The target was coenzyme PQQ synthesis protein D (PqqD) from Sanguibacter keddieii.

Target sequence: MKYILSDSVAMTRTDYGYVILDTRKSKYFQVNAVAGEMLKLLASGRCVSDVAQSVADTYDIPGTRVLRDLEALISEALGACIIEQVSE

Starting antibody Fv, numbered sequentially along each chain: VH: EVKLVESGGGLVKPGGSLKLSCAASGFTLSSDAMSWVRQTPEKRLEWVVSIGLRGWTQYLDSVKGRFTVSRDNARNILYLQMTSLRSEDTAMYFCAREPFDFSELTYSMDVWGAGTSVTVSS VL: DVLMTQTPLSLPVSLGDQASISCRSSQTIQASLGNTYLDWFLQKPGQSPKLLIYKVSNRASGVPDRFSGSGSGTDFTLKISRVEAEDLGVYYCFQDWTVPLTFGGGTKLEIK

This is the structural model for those sequences.
């Protein structure tokens, strides 16, 4: 398992994607459906390659594009404390 | 102010090597994806390579194995090491910043340098 | 590879004219339920390219509203409602859908 959702973070589906709320800091982020699904799959303990394949198949996005997006999303989500990296 | 300045271009014979630099100021280089894009004498734009925040790289097939992109985060410089240069590599080389929009999963090349000229000629 | 075909290659205009530039991709560059990965750049004489339009129709910061982008699937259009001297240069479409990332061949907007 590589990443988990931070304890204080809740995700809520909306008409256009997801809202991510940090309940401790009272801070929120809006993301589109693809970004929200990426975060949910990462937080379920799937490896990056499995997340990338699942998203590419579901949304008909080229795998190379999905890998670029996922790389950037992980970096941003770690910096925003939305996800945390789990030690082995 | 966000700024990119390329350097290291010049005249080189076929088979030769050059190392291009892209000095970044006004932002932390490792915080954004970066690309090298070249413009041929015919004014065609050609993407060459991208490097991601976590070090993922993707190259144009015709330069793969000959060109290497890298970052020096301490100096805030992006590099392009070019080897086995061919006449078709003659171009103006630009570096470009690609900030990521986390909410939309999009990039855009919002800042370009002025370019550095590479001429590969006998 | 996604081939981006621009027409016309050269577009002579008088100042104040409407201009229309076409870009066609060799395959769809649109995600299911999502974005279309089509940008436009303007390169003025002696300058590097500058982002003009992203995601088909969104103007980049500082771009006048006389520029508009439209299209879907494989067919895209950039329109300039009233050409000004500062609009002259070469326009490039660009796909960021899949590697290799590719530009159109360019359309030169020039005075008649």
């Amino acid at each position: 398992m590589k990443y988990i959702l931070s304890d204080s973070v809740a995700m809520t589906r909306t008409d256009y994607g997801y809202v991510i709320l940090d309940t401790r800091k009272s801070k929120y982020f809006q993301v589109n459906a693809v970004a929200g699904e990426m975060l949910k799959l990462l937080a379920s303990g799937r490896c990056v390659s499995d997340v990338a394949q699942s998203v590419a198949d579901t949304y008909d996005i080229p795998g190379t594009r999905v890998l670029r997006d996922l790389e950037a999303l992980i970096s941003e989500a770690l910096g925003a404390c939305i996800i945390e990296q789990v030690s082995e | 102010e966000v700024k990119l300045v390329e350097s290291g271009g010049g005249l080189v014979k076929p088979g030769g090597s050059l190392k291009l630099s892209c000095a970044a100021s006004g932002f932390t280089l490792s915080s954004d994806a970066m690309s090298w894009v070249r413009q041929t004498p015919e004014k065609r734009l050609e993407w060459v390579v991208s490097i991601g925040l976590r070090g993922w790289t993707q190259y144009l097939d015709s330069v793969k194995g000959r060109f290497t992109v890298s970052r020096d985060n301490a100096r805030n410089i992006l590099y392009l090491q070019m080897t086995s240069l061919r006449s078709e590599d003659t171009a103006m080389y630009f570096c470009a910043r690609e900030p990521f929009d986390f909410s939309e999963l999009t990039y855009s090349m919002d800042v370009w340098g002025a370019g550095t000229s590479v001429t590969v000629s006998s | 590879d996604v081939l981006m075909t621009q027409t016309p290659l050269s577009l002579p205009v008088s100042l104040g004219d409407q201009a229309s530039i076409s870009c066609r991709s060799s395959q769809t560059i649109q995600a299911s339920l999502g974005n279309t990965y089509l940008d436009w750049f303007l390169q003025k004489p002696g300058q590097s390219p500058k982002l003009l339009i992203y995601k088909v129709s969104n103007r980049a910061s500082g771009v006048p509203d006389r520029f508009s982008g439209s299209g879907s699937g494989t067919d895209f259009t950039l329109k300039i409602s009233r050409v000004e001297a500062e609009d002259l240069g070469v326009y490039y479409c660009f796909q960021d859908w899949t590697v290799p990332l590719t530009f159109g061949g360019g359309t030169k907007l020039e005075i008649k």

All structures, and every verdict on whether binding rose, fell or held, were computed rather than measured.

The first candidate, light Tyr37Asp, was computed to be neutral, leaving the starting design as the incumbent. The tyrosine, in CDR-L1, had rested against target Arg65, and the aspartate formed a salt bridge with that arginine instead. Among other shifts, light Asp96 lost its own bridge to Arg65, so the new charge may simply have taken over an existing pairing.

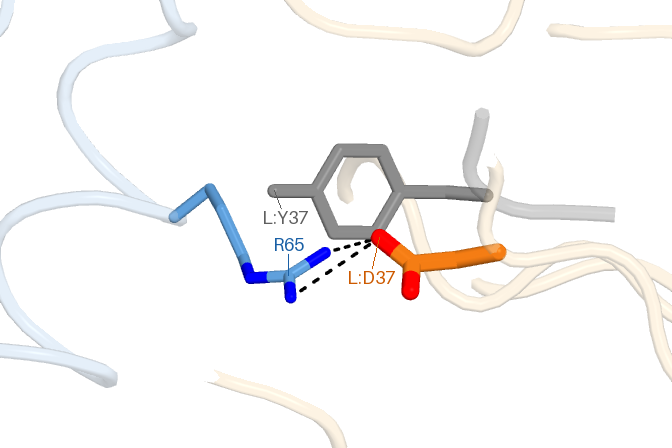
Light Tyr37Asp is shown beside target Arg65, with the old side chain gray, the new one orange and the target blue. Each close-up shows one of several predicted models, with close polar atoms joined by dashes; a bond that most other predictions lack is treated as absent in the text.

Heavy Leu53Gln and light Trp97Phe together were computed to be favorable, and the pair entered the incumbent. In CDR-H2, the leucine had touched target Ser75 and made a backbone hydrogen bond to Glu71, whereas the glutamine lay against Ala72. Its neighbor, heavy Arg54, traded a backbone hydrogen bond to Glu71 for a salt bridge. In CDR-L3, the smaller ring kept the contacts with target Ile61 and Pro62, although light Asp96 lost its bridge to target Arg68. Glutamine may suit this partly polar helix face better than leucine, but the comparison did not separate the replacements.

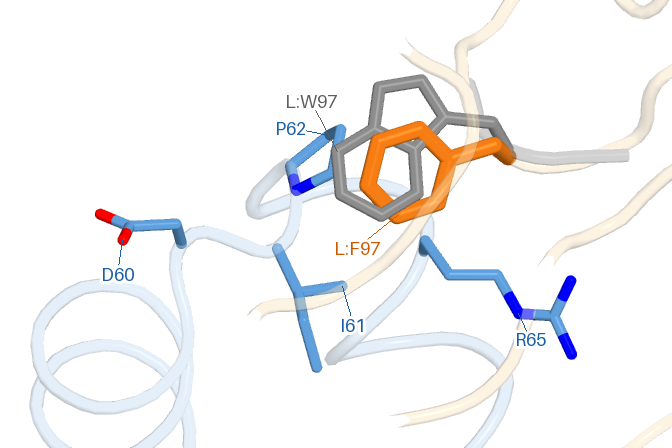
Light Trp97Phe is shown with target Asp60, Ile61, Pro62 and Arg65.

Pairing heavy Phe100Tyr with light Ala31Thr left predicted binding about the same. The CDR-H3 phenylalanine had spanned target Asp69, Ala72, Leu73 and Glu76. Tyrosine added a hydrogen bond to Asp69 but gave up Leu73 and Glu76, plausibly an even exchange of packing for polar contact. The threonine met target Ile61 as the alanine had. Neither was kept.

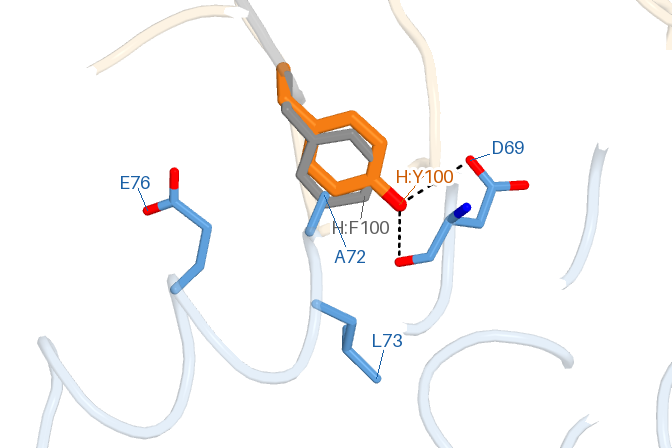
Heavy Phe100Tyr appears with target Asp69, Ala72, Leu73 and Glu76.

Heavy Ser103Tyr was computed to be unfavorable and was dropped. Both residues formed the same main-chain hydrogen bond with target Asn32, while the packing moved from target Val31 to Phe29. A bulky ring may be awkward where the two backbones approach so closely, though the contacts showed no clear cause.

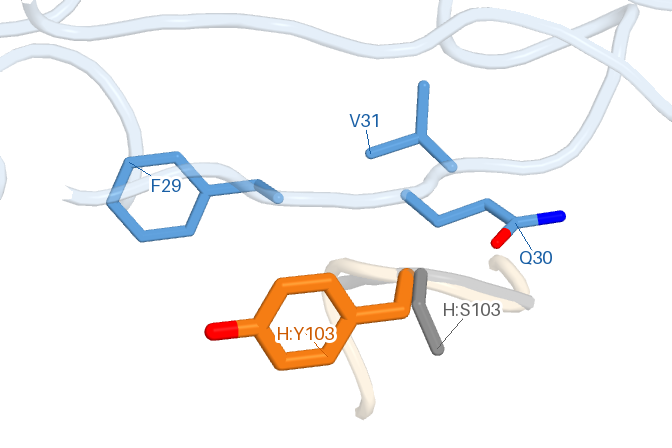
Heavy Ser103Tyr is drawn beside target Phe29, Gln30 and Val31.

For heavy Phe102Ile with light Ser32Met, the computed effect was unfavorable, and the incumbent stood. The phenylalanine had reached across a largely hydrophobic target patch of Val31, Leu73, Glu76, Ala77 and Ile82, of which the shorter isoleucine retained only Leu73 and Glu76. The methionine preserved the serine's main-chain bond with target Tyr59 but lost its hydrogen bond and packing with Asp60. Poorer coverage of the patch was a likely cost, although either replacement could have contributed.

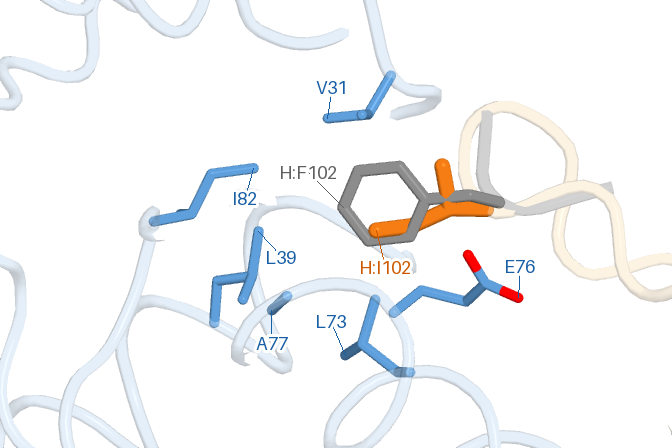
Heavy Phe102Ile is shown among target Val31, Leu39, Leu73, Glu76, Ala77 and Ile82.

A candidate carrying heavy Ser31Asp and heavy Arg54Val was computed to be neutral and was not adopted. The CDR-H1 serine had only grazed target Glu76, and the aspartate found no lasting partner. Valine stayed against target Glu71 but surrendered the arginine's salt bridge there, its hydrogen bond to Tyr3 and its contacts with Ile74 and Ser75. A new hydrogen bond from heavy Gln58 to target Arg68 may have compensated, or the arginine's contacts may have been worth less than they appeared.

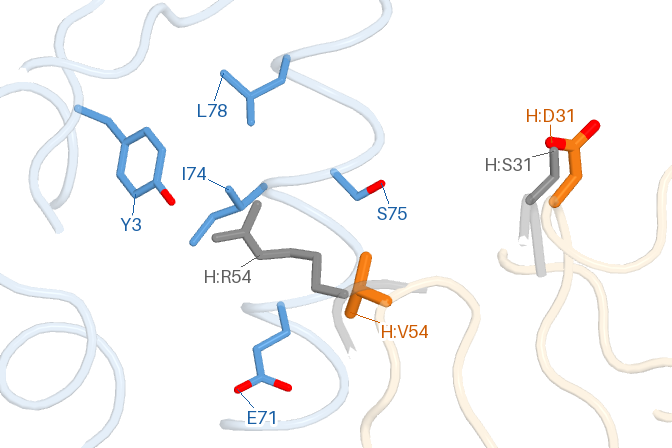
Heavy Arg54Val and heavy Ser31Asp appear with target Tyr3, Glu71, Ile74, Ser75 and Leu78.

Light Phe97Leu made no appreciable computed difference, so phenylalanine stayed. Leucine held on to target Pro62 but no longer reached Ile61. Nearby, light Ser32 let go of target Asp60 while light Leu33 settled against Tyr59, suggesting that the light chain could redistribute its contacts along this target loop.

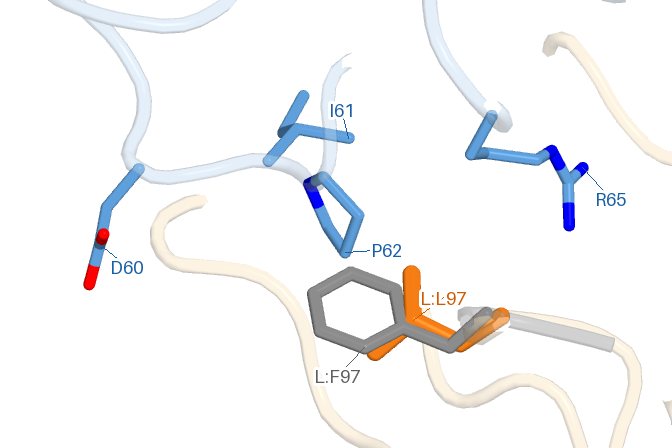
Light Phe97Leu is drawn with target Asp60, Ile61, Pro62 and Arg65.

Heavy Tyr107Phe was computed to be favorable and joined the incumbent. Removing the hydroxyl cost a hydrogen bond to the backbone of target Arg68, but the ring still lay against Arg65, Arg68 and Ala72. Meanwhile heavy Gln53, Arg54 and Gly55 each gained a backbone hydrogen bond to target Glu71, as the Arg54 salt bridge disappeared. Burying a hydroxyl means stripping water from it, and this one may not have repaid that cost. Its removal may also have let CDR-H2 sit better around the glutamate.

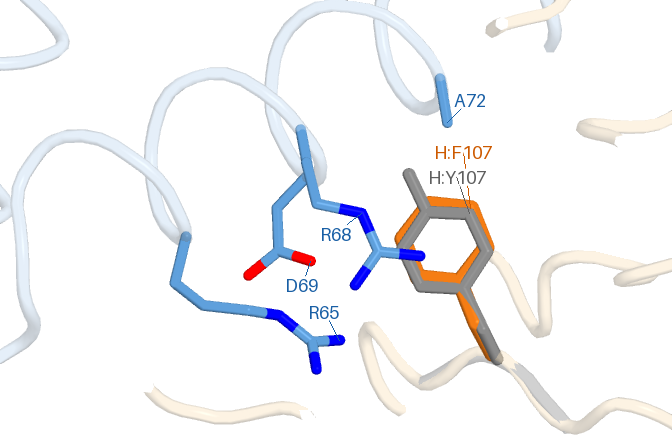
Heavy Tyr107Phe is shown with target Arg65, Arg68, Asp69 and Ala72.

The combination of heavy Trp56Leu and light Ala31Asn had a favorable computed effect, and both were carried forward. Leucine kept the tryptophan's contacts with target Arg68 and Glu71, including the backbone hydrogen bond, and also reached Leu67. Asparagine touched target Ile61 as alanine had. Beside it, light Ser32 exchanged its hydrogen bond to target Asp60 for one to the backbone of Tyr59, and light Leu33 gained contact with that tyrosine. A closer fit at the helix, at the loop or at both could explain the gain.

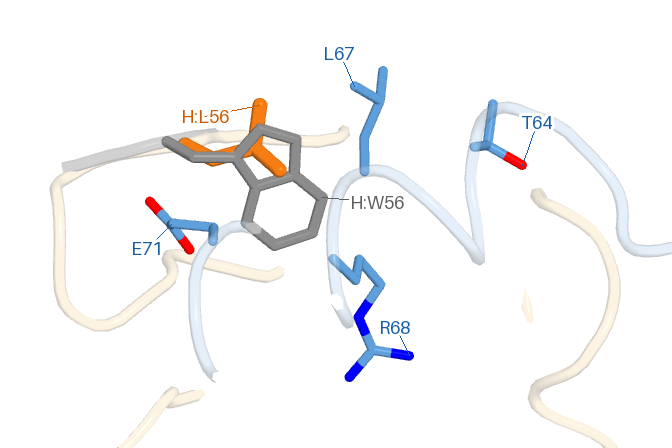
Heavy Trp56Leu appears beside target Thr64, Leu67, Arg68 and Glu71.

Heavy Gly52Lys with light Asp96Leu was computed to be strongly unfavorable and was rejected. This candidate could not be placed reliably on the target, so only the old contacts offered clues. The aspartate had formed salt bridges with target Arg65 and Arg68, which leucine cannot do. The glycine had just brushed target Glu71, and there may have been no room for a lysine. Either could have disrupted the interface.

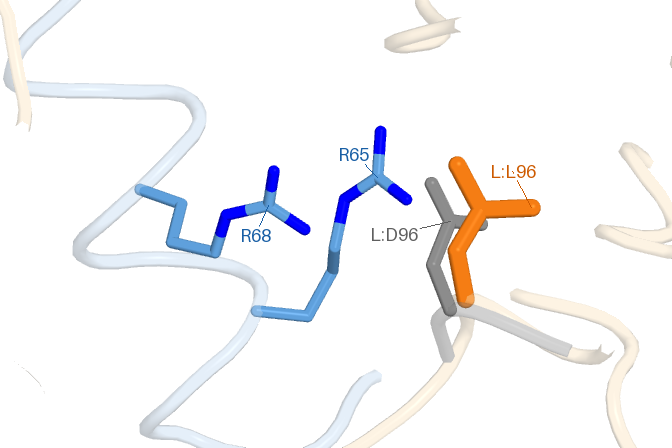
Light Asp96Leu is laid onto the incumbent's pose, with target Arg65 and Arg68.

Predicted binding held steady with light Asn31Thr and light Leu101Trp, and the incumbent remained. Threonine preserved the contact with target Ile61. Tryptophan leaned against target Arg68, which the leucine had scarcely reached, but the added contact brought the pair no evident benefit.

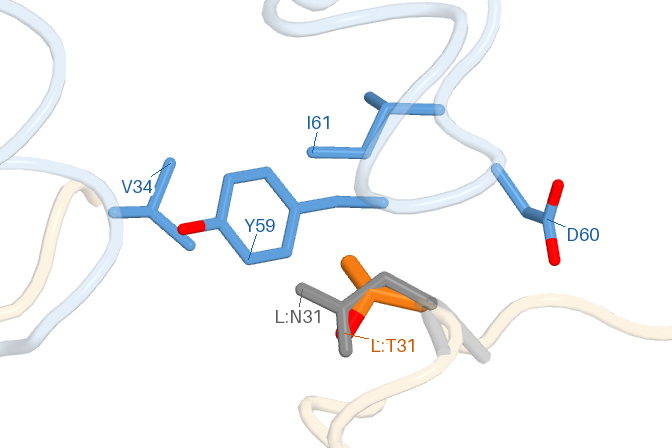
Light Asn31Thr is shown with target Val34, Tyr59, Asp60 and Ile61.

Light Phe97Trp, a return to the starting residue, was computed to be neutral and was not kept. Either ring covered target Ile61 and Pro62. With tryptophan, light Thr98 also touched Pro62 and light Val99 made a backbone hydrogen bond to target Thr64. This indifference suggested that heavy Leu53Gln had driven the earlier paired gain, although the surrounding design had since changed.

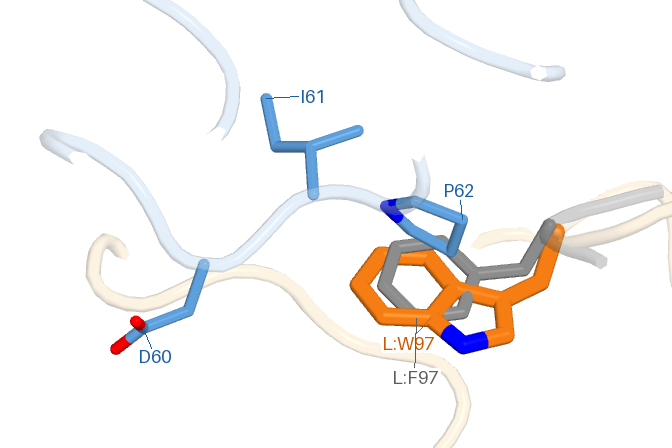
Light Phe97Trp is drawn beside target Asp60, Ile61 and Pro62.

With heavy Leu56Phe, the computed outcome was level with the incumbent, and leucine was retained. Phenylalanine reproduced the contacts with target Leu67, Arg68 and Glu71, along with the backbone hydrogen bond. The site apparently accepted an aliphatic or an aromatic side chain, and both touched Leu67 where the original tryptophan had not.

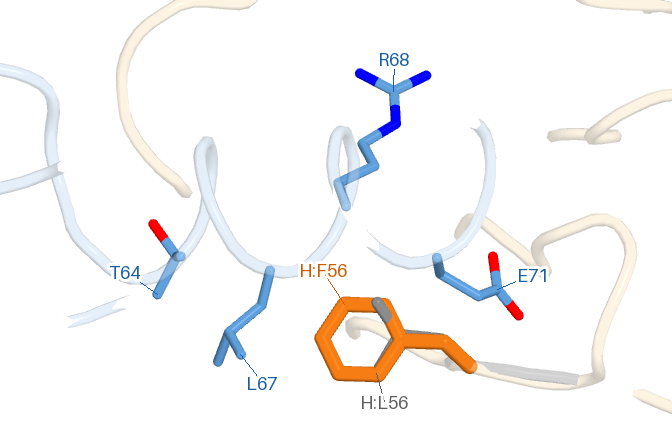
Heavy Leu56Phe appears with target Thr64, Leu67, Arg68 and Glu71.

The replacement light Asp96Arg was computed to be unfavorable and was discarded. The backbone hydrogen bond to target Arg65 survived, but the salt bridges to Arg65 and Arg68 vanished, and a positive charge now sat near Arg65. Heavy Ser50 and Gln58 picked up hydrogen bonds to target Arg68, yet heavy Ser103 and Glu104 lost theirs to target Asn32, as did heavy Gln53 to target Glu76. Made alone, this charge reversal was the clearest evidence that the target's arginines preferred an acidic partner here.

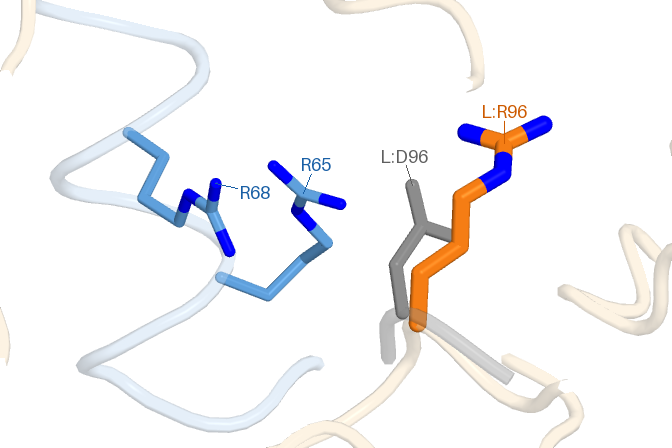
Light Asp96Arg is shown beside target Arg65 and Arg68.

Heavy Ser31Thr plus light Tyr37Gly was computed to be neutral, and neither was taken up. Threonine, like serine, only skimmed target Glu76. Glycine removed the ring that had lain against target Arg65, and heavy Phe107 also lost touch with that residue. Packing around this arginine therefore seemed less important than pairing its charge.

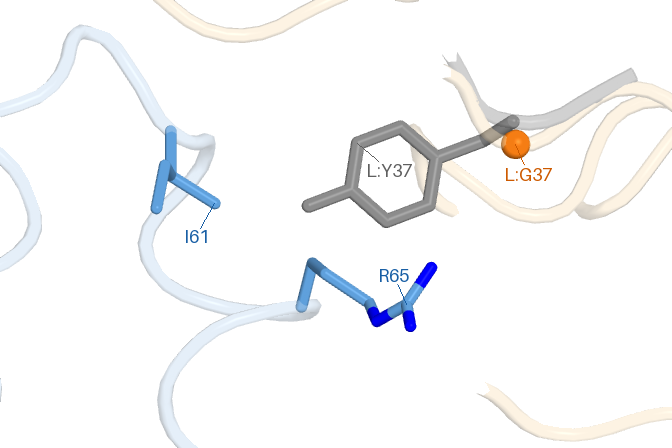
Light Tyr37Gly is drawn with target Ile61 and Arg65.

Combining heavy Arg54Leu and heavy Phe107Trp preserved predicted binding without displacing the incumbent. Leucine kept the backbone bond to target Glu71 and contact with Glu71 and Ser75, but lost Tyr3 and Ile74. Tryptophan stayed on target Arg68 and Ala72, exchanging contact with Arg65 for a hydrogen bond to Asp69, while heavy Phe100 slipped off target Glu76. Each replacement may have been harmless, or their effects may have cancelled.

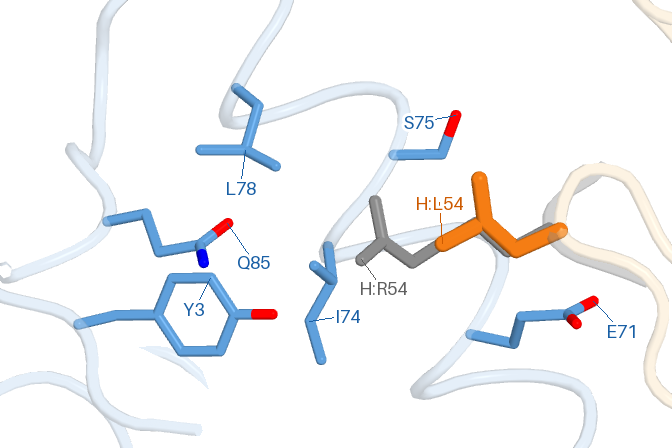
Heavy Arg54Leu appears among target Tyr3, Glu71, Ile74, Ser75, Leu78 and Gln85.

On its own, heavy Arg54Met was computed to be neutral, so arginine remained. Methionine matched the packing against target Glu71, Ile74 and Ser75 and kept the backbone bond, losing only the hydrogen bond to Tyr3. The position apparently had little need of a positive charge.

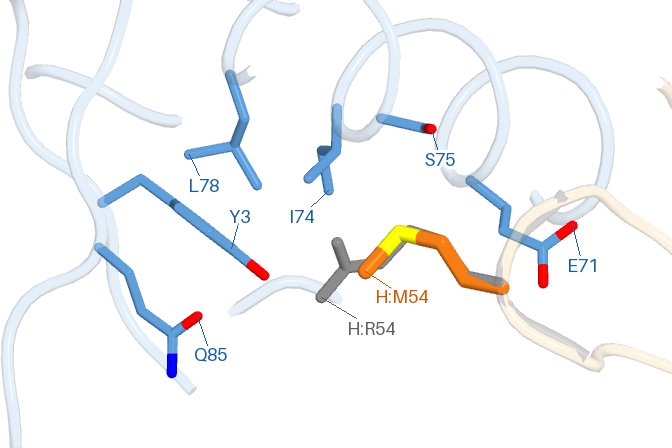
Heavy Arg54Met is shown with target Tyr3, Glu71, Ile74, Ser75, Leu78 and Gln85.

Light Ser32Lys with light Phe97Met produced essentially no computed change and was set aside. Lysine lost contact with target Asp60 and the serine's side-chain hydrogen bond to Tyr59, but retained the main-chain bond and packing with that tyrosine. Methionine, like leucine earlier, touched target Pro62 without Ile61. Tolerance of a long side chain at light position 32 hinted that heavy Phe102Ile had been the costlier partner of light Ser32Met.

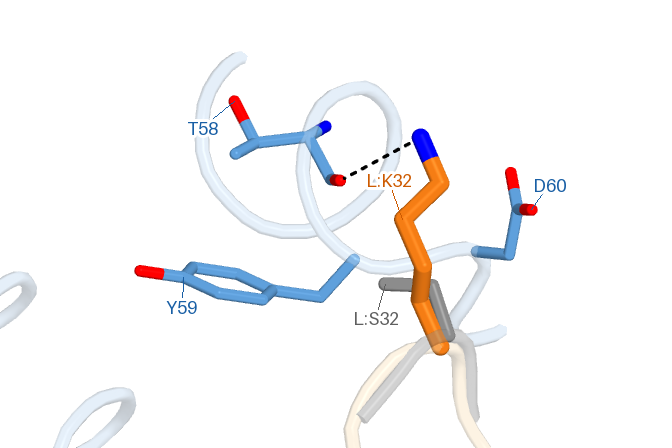
Light Ser32Lys is drawn beside target Thr58, Tyr59 and Asp60.

The best design carried heavy Leu53Gln, Trp56Leu and Tyr107Phe with light Ala31Asn and Trp97Phe. It was computed to be far more favorable than the start, and its interface was predicted with confidence.

Final sequence: VH: EVKLVESGGGLVKPGGSLKLSCAASGFTLSSDAMSWVRQTPEKRLEWVVSIGQRGLTQYLDSVKGRFTVSRDNARNILYLQMTSLRSEDTAMYFCAREPFDFSELTFSMDVWGAGTSVTVSS VL: DVLMTQTPLSLPVSLGDQASISCRSSQTIQNSLGNTYLDWFLQKPGQSPKLLIYKVSNRASGVPDRFSGSGSGTDFTLKISRVEAEDLGVYYCFQDFTVPLTFGGGTKLEIK

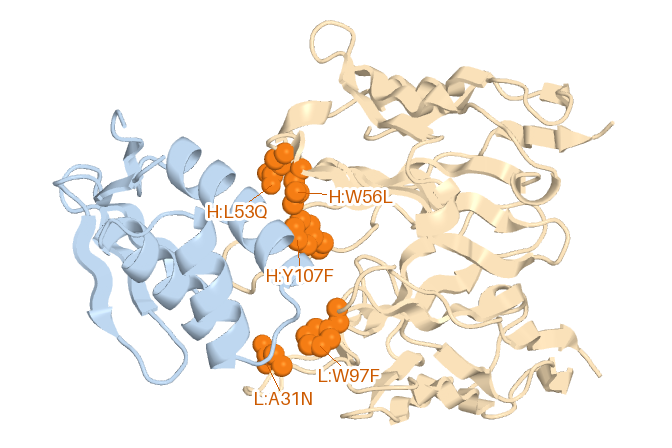
The whole final complex is shown with the target pale blue, the binder pale orange and the side chains that differ from the start as orange spheres.

The predictions favored a binder that met the PqqD helix from Thr64 to Leu78 with both acidic and nonpolar groups. Light Asp96 paired with target Arg65 and Arg68, helped at Arg68 by heavy Glu98, which was never varied. Heavy Phe100, Phe102 and Phe107 covered the helix face, with the Phe102 ring extending to target Val31 and Ile82. Phenylalanine was preferred to tyrosine at heavy 107, the only gain traced to a single replacement. Heavy Leu105, also untested, covered target Val34, Ala35 and Met38.

Around that core, the favored models relied on backbone hydrogen bonds: heavy 53 to 56 with target Glu71, heavy 103 and 104 with target Asn32, and light 32 with target Tyr59. These segments did well with glutamine at heavy 53, leucine or phenylalanine at heavy 56, and a small serine at heavy 103. Heavy 31 and 54 and light 31, 37 and 97 accepted varied side chains, and an extra side-chain hydrogen bond or salt bridge did not reliably improve predicted binding. The predictions argued against a positive charge at light 96 and a tyrosine at heavy 103. On the less certain evidence of paired replacements, they also discouraged shrinking heavy Phe102, putting lysine in place of heavy Gly52, and making light 96 nonpolar.